Nanobody substitutions at the surface of an adenylate kinase

The target is adenylate kinase from Clostridiaceae, a member of the enzyme family that transfers phosphate between adenine nucleotides.

Target sequence: MDKAFKVYIIGSVASGKTTLAKKISESSGIPYYELDNVIWKKHEDGDIKRTAEERDEIFNNIVNKDSWIIEDVCRSCFKDGLKKADLIIVLDIPAFYRKKNILLRWIKQNLGLEKSDYKPTIKMLRLMYKWCNEYDDKKDQFMKKIDPYMDKVKIMKTYPKYDII

Starting nanobody: EVQLVESGGGLVQPGGSLTLSCAASGFTISDYNMAWYRQAPGKKRELVAYIRIDGGTHYMKSVKGRFTISRDNAKNSVYLQMNSLRAEDTAVYYCAAFEFYGELEYWGQGTLVTVSS

Modelled complex:
Amino acid sequence: MDKAFKVYIIGSVASGKTTLAKKISESSGIPYYELDNVIWKKHEDGDIKRTAEERDEIFNNIVNKDSWIIEDVCRSCFKDGLKKADLIIVLDIPAFYRKKNILLRWIKQNLGLEKSDYKPTIKMLRLMYKWCNEYDDKKDQFMKKIDPYMDKVKIMKTYPKYDII
Amino acid sequence: EVQLVESGGGLVQPGGSLTLSCAASGFTISDYNMAWYRQAPGKKRELVAYIRIDGGTHYMKSVKGRFTISRDNAKNSVYLQMNSLRAEDTAVYYCAAFEFYGELEYWGQGTLVTVSS
Repeated sequence: MDKAFKVYIIGSVASGKTTLAKKISESSGIPYYELDNVIWKKHEDGDIKRTAEERDEIFNNIVNKDSWIIEDVCRSCFKDGLKKADLIIVLDIPAFYRKKNILLRWIKQNLGLEKSDYKPTIKMLRLMYKWCNEYDDKKDQFMKKIDPYMDKVKIMKTYPKYDII
Repeated sequence: EVQLVESGGGLVQPGGSLTLSCAASGFTISDYNMAWYRQAPGKKRELVAYIRIDGGTHYMKSVKGRFTISRDNAKNSVYLQMNSLRAEDTAVYYCAAFEFYGELEYWGQGTLVTVSS
């Protein structure tokens, strides 16, 4: 695998995109970035949404590097990542399996077996399912944005294993 | 069809109190991070307080202990209780709603708060 490599991983909540980004980063030595952290600035009392100017500056600093791994739900503000990527991975996991994982993680978080940035309430579980559905409703739209780059797209319909790529 | 409408602004003396209200229509506030921002003449808009989907709150340093953000999901409304008001709190106050995974942000038109003798 080339050392100067740029990967954009796209998927819904609970699609495994962060896990895949971490695994590729560990095996390649390339840093990975969760673009939610570019949207939201971590603060001691919670997350604060960045301005568009601050967000775009941070994003541009990432994607102008020679190598990077980014992961997102394919927000339009990060569309330059599609053009600059050497490989685009779309995690197209069936909704049933993604929703099953949402529930399993929610249970683990309530049992103290997994850390959570947000309190794992029933309301949060419902919201995770809503976001999963909204991603699926918009899938045709963001796939059209990816269309010009299909020669570098890999679509995965099952959860990635650690030896993928 | 989505609206955020602020109310409750006005003229108040230093040390006084005001409650700002923000009524939302066209969406359910319980699914959004909600915030109050303010902009004084000649200054940049700044975050005053926000309330997370999970109920966690954050306040700018100068208002912490004086201001309280809250939400009432049944009335689809967000409030800012402002106590011990000071002249430097004079500003137009804006209600905002932010989608976590989406790109949508909604802003109200603002309500003027003037703290003056």

Numbering is sequential along each chain and follows no antibody scheme. The target site combines helical residues, including K123, M124, L127, K130 and W131, with loop residues in the stretches W40 to K49, V73 to S76 and D117 to K119.

All structures here are computed, and every outcome is a prediction drawn from a modeled interface, with nothing measured. Each mutant is made from and compared with the reference, the best design so far.

1. After N33H/F100H, the binder is predicted to bind tighter. Binder H33, in CDR1, still lies against target W40. In CDR3, H100 keeps the phenylalanine's contacts with target W40, Y118 and W131 and its backbone hydrogen bond to R75. Polar rings may suit these aromatics, which carry polar groups themselves, but the contacts explain little, and neither substitution can be credited alone. This mutant becomes the reference.

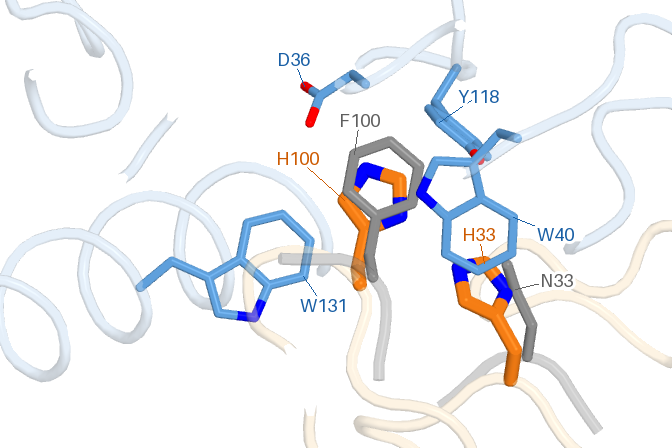
N33H/F100H beside target D36, W40, Y118 and W131, with old side chains gray, new ones orange and target residues blue. In every panel, a dashed line is a polar contact in that particular model; the text counts only contacts that most of the models share.

2. Should F98W/G102A be adopted, the target is predicted to be held about equally tightly. In CDR3, the larger W98 keeps target K49 and reaches W40, while A102 loses the glycine's backbone hydrogen bond to target R75. Gain and loss may cancel. The reference stays.

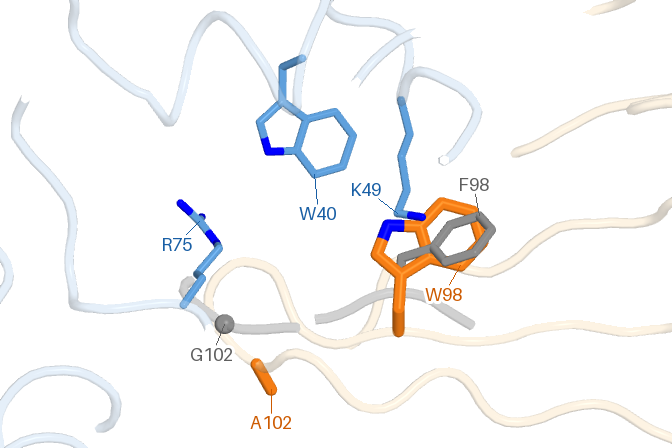
F98W/G102A with target W40, K49 and R75.

3. So here's the deal with the F98Y/Y101A mutant: it is predicted to bind the target worse. Binder Y98 still meets target K49, but trimming CDR3's Y101 to alanine gives up target V13 and D36, leaving W131. Binder H100 also loses its backbone hydrogen bond to target R75. The missing ring is the likelier cause, though it is not tested alone. Both substitutions are dropped.

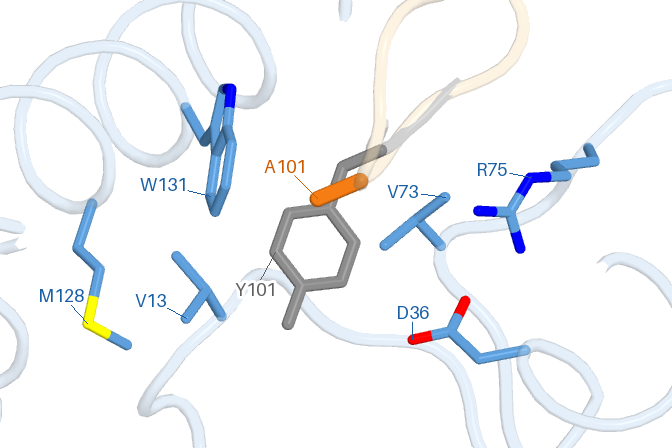
Y101A among target residues including V13, D36, R75 and W131.

4. After I53E/F98Y, the binder is predicted to bind more loosely. In CDR2, I53 rests against target M124 and W131, and its backbone hydrogen-bonds to K123. Glutamate trades these for contact with target L127 and a salt bridge to K130. Binder Y98 keeps target K49 and adds W40. A charge probably suits the nonpolar patch poorly, although F98Y could share the blame. Neither is kept.

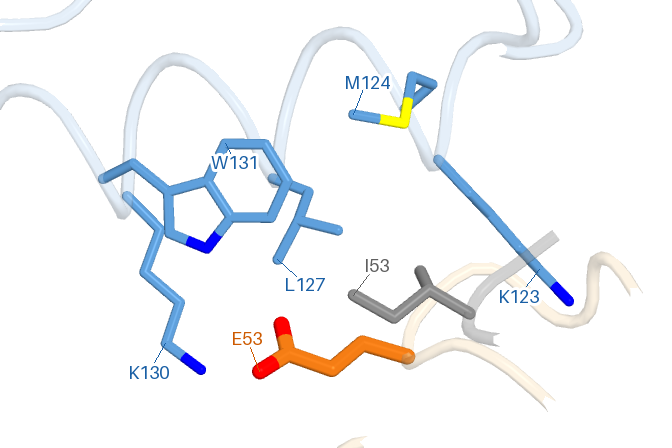
I53E with target K123, M124, L127, K130 and W131.

5. Should H58Y be adopted, the target is expected to be held about as tightly. Either ring at this CDR2 position leans on target I48, which suggests that the contact needs nothing specific to histidine. The reference keeps H58.

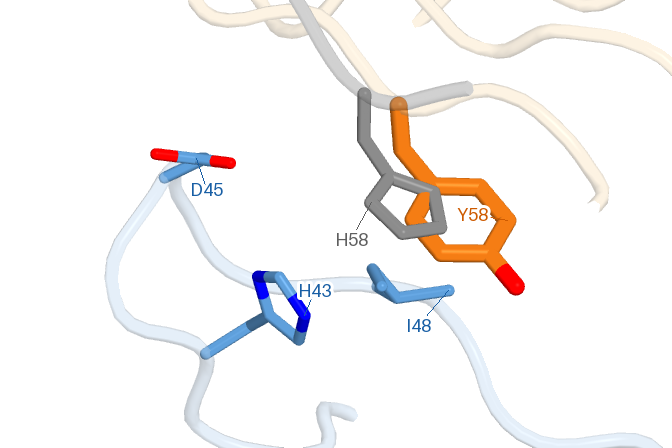
H58Y with target H43, D45 and I48.

6. Here's the deal with Y50E: it is predicted to bind the target about the same. The CDR2 tyrosine touches target W40, whereas glutamate touches target I48, so one contact may stand in for the other. The substitution is not carried forward.

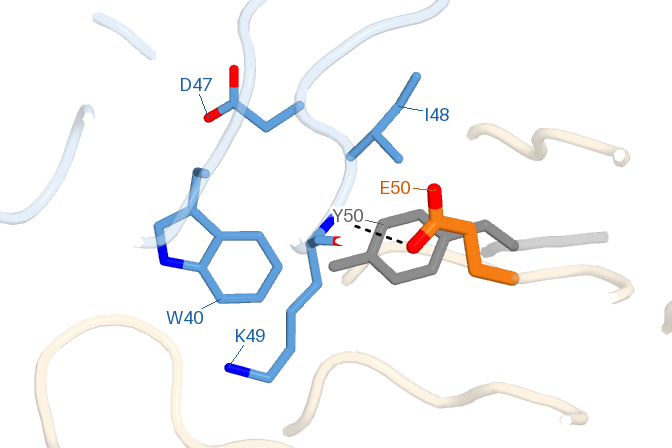
Y50E with target W40, D47, I48 and K49.

7. After T57S, the binder is expected to bind as before. Both residues only graze target D45 from CDR2, so threonine's extra methyl group appears to contribute little. The reference is unchanged.

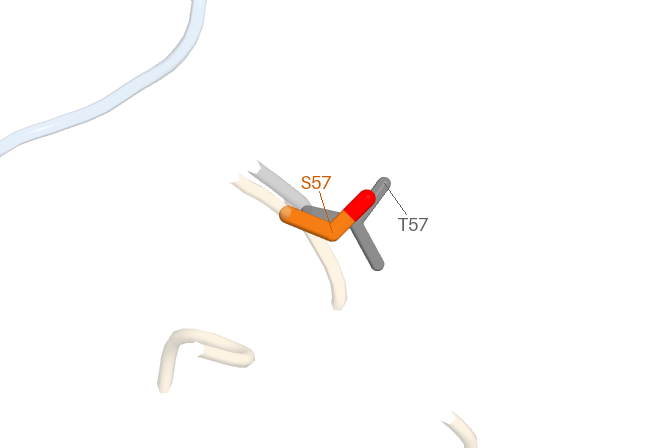
T57S, with no target residue near enough to draw.

8. Should D54L be adopted, the modeled hold on the target stays about the same. This CDR2 position exchanges target Y118 for K123 and M124, whose long carbon chains offer leucine a suitable surface. Meanwhile binder I53 shifts from target W131 to L127, and binder H100 loses target Y118. The contacts seem redistributed without net benefit, and D54 stays.

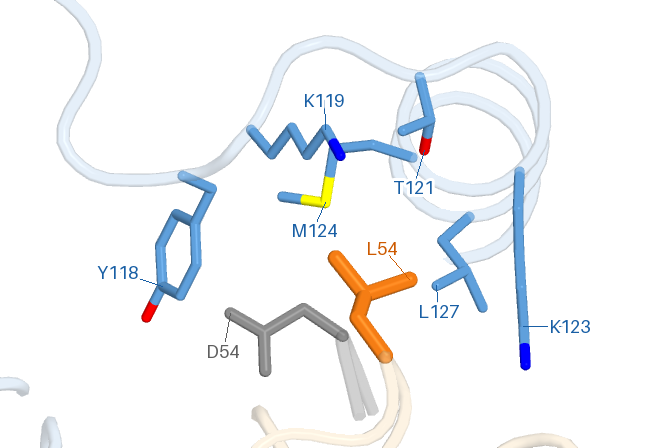
D54L among target residues including Y118, K123, M124 and L127.

9. The deal with L104W is that it is predicted to bind the target about the same. Neither side chain at this CDR3 position makes steady contact, so the added bulk has no evident partner. The salt bridge from binder E99 to target K138 and the backbone hydrogen bond from binder G102 to target R75 disappear at no clear cost. The reference stands.

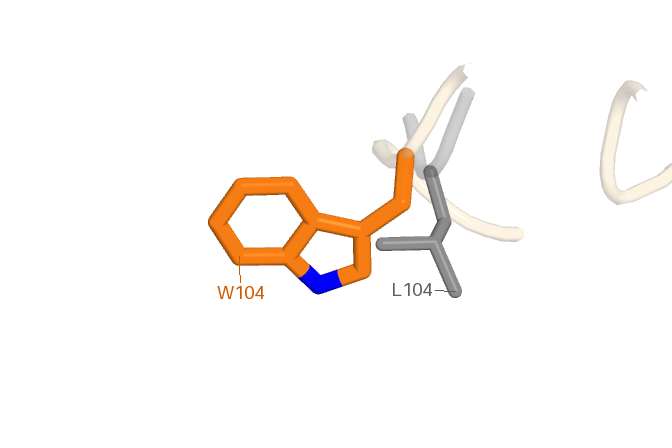
L104W, with no target residue within drawing range.

10. After E103W, the binder is expected to bind more loosely. In CDR3, E103 hydrogen-bonds to both the side chain and backbone of target S76. Tryptophan instead lies against target V73, C74 and F142, while binder I53 and D54 lose target W131 and Y118, respectively. The new nonpolar contact apparently cannot replace the polar anchor, and its bulk may unsettle CDR2. The mutant is set aside.

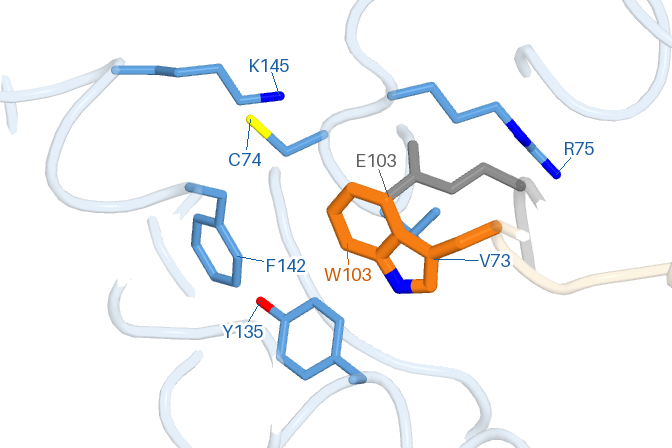
E103W, with the old binder overlaid on the new pose, near target V73, C74, R75 and F142.

11. Should D31Y be adopted, the target is predicted to be held more weakly. In CDR1, D31 forms salt bridges with target R126 and K130 and touches L127. Tyrosine still meets target L127 and K130 but has no charge to pair with this basic stretch, which plausibly explains the loss. The reference keeps D31.

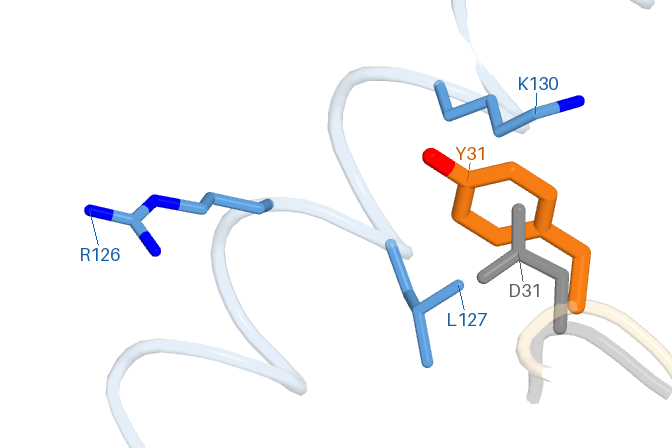
D31Y with target R126, L127 and K130.

12. So here's the deal with R52Y: it is predicted to bind the target better. In CDR2, arginine hydrogen-bonds to the backbone of target D45 and touches G46 and Y118. Tyrosine keeps the latter contacts, adds target D47 and moves the hydrogen bonding to the G46 and D47 backbone. Binder L47, Y50 and H58 gain contacts along the same loop. This fit seems to outweigh the loss of salt bridges to target R126 and K138 and a hydrogen bond to K123. The mutant becomes the reference.

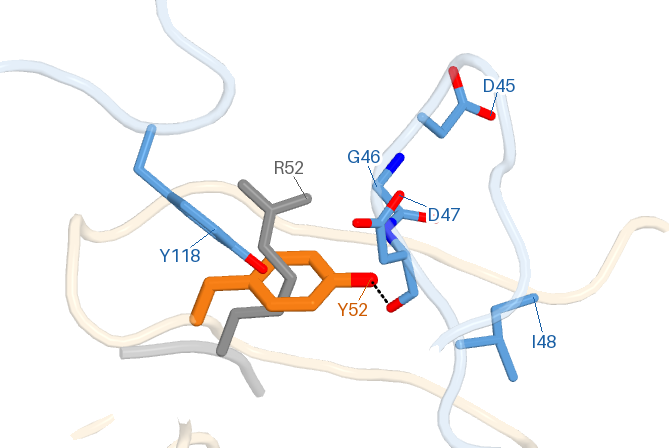
R52Y with target D45, G46, D47, I48 and Y118.

13. After H33I, the binder is predicted to bind as before. Isoleucine keeps this CDR1 position against target W40 but loses Y118, with mixed gains and losses elsewhere. A ring therefore seems optional here. H33 remains in the reference.

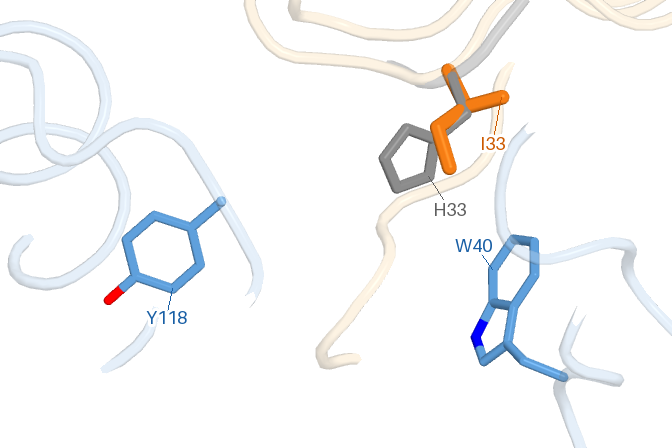
H33I with target W40 and Y118.

14. Should Y52V be adopted, the target is expected to be held more weakly. Valine reaches only target G46, giving up D47, Y118 and the hydrogen bonds to the loop backbone. The bonds to target R126, K138 and K123 return but do not compensate. Reach and hydrogen bonding, both of which valine's side chain lacks, probably matter here. Y52 stays.

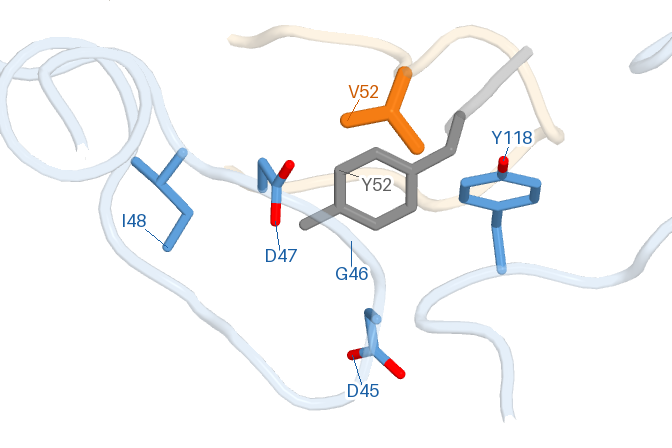
Y52V with target D45, G46, D47, I48 and Y118.

15. Here's the deal with E99D: it is predicted to bind the target better. Either acid only brushes target W40 from CDR3, so direct contacts do not explain the gain. Binder H100 gains a hydrogen bond to target W131 and binder Y101 reaches target V73, while some interactions with target L127, G46 and W40 lapse. The shorter side chain may let CDR3 settle differently. This mutant becomes the reference.

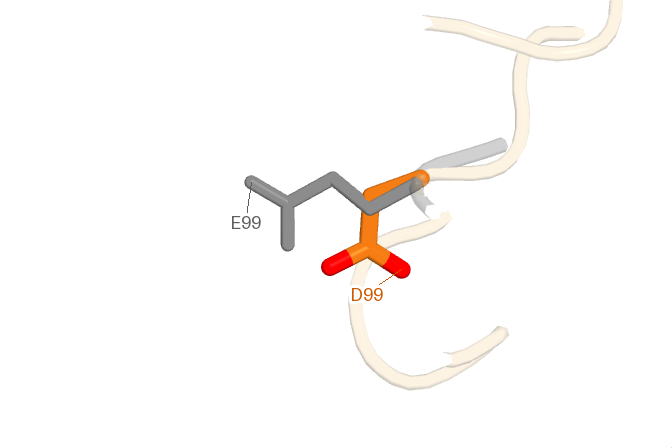
E99D, with no target residue close enough to show.

The best design overall is N33H/R52Y/E99D/F100H. It is predicted to bind far better than the starting nanobody, and its interface is modeled with confidence.

Final sequence: EVQLVESGGGLVQPGGSLTLSCAASGFTISDYHMAWYRQAPGKKRELVAYIYIDGGTHYMKSVKGRFTISRDNAKNSVYLQMNSLRAEDTAVYYCAAFDHYGELEYWGQGTLVTVSS

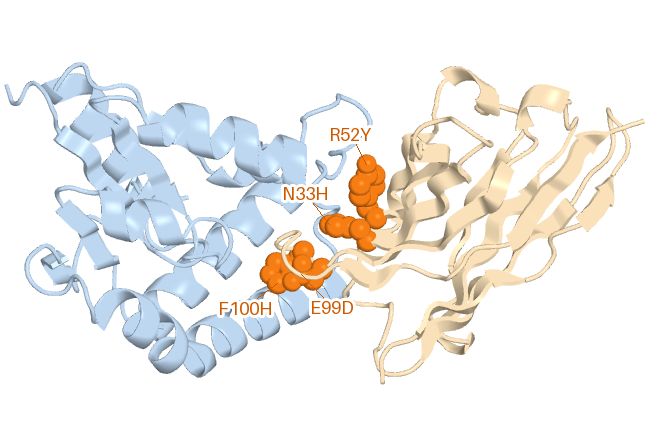
The final complex, with the target pale blue, the binder pale orange and the side chains of N33H/R52Y/E99D/F100H as orange spheres.

For this target, the predictions favor a binder with a hydrogen-bonding ring, tyrosine, at position 52 to meet target G46, D47 and Y118. They favor acids at binder 31, facing target K130, and at binder 103, facing target S76, along with the shorter acid at binder 99. Evidence from paired substitutions also supports a nonpolar side chain at binder 53 against target M124 and W131, an aromatic ring at binder 101, and histidines at binder 33 and 100 near target W40, Y118 and W131, although isoleucine serves about as well at 33. Binder positions 50, 54, 57, 58 and 104 tolerate the substitutions tried, with no predicted gain.

The predictions argue against replacing binder D31 or E103 with bulky aromatics or shrinking Y52, and, less certainly, against charging I53 or removing the ring of Y101.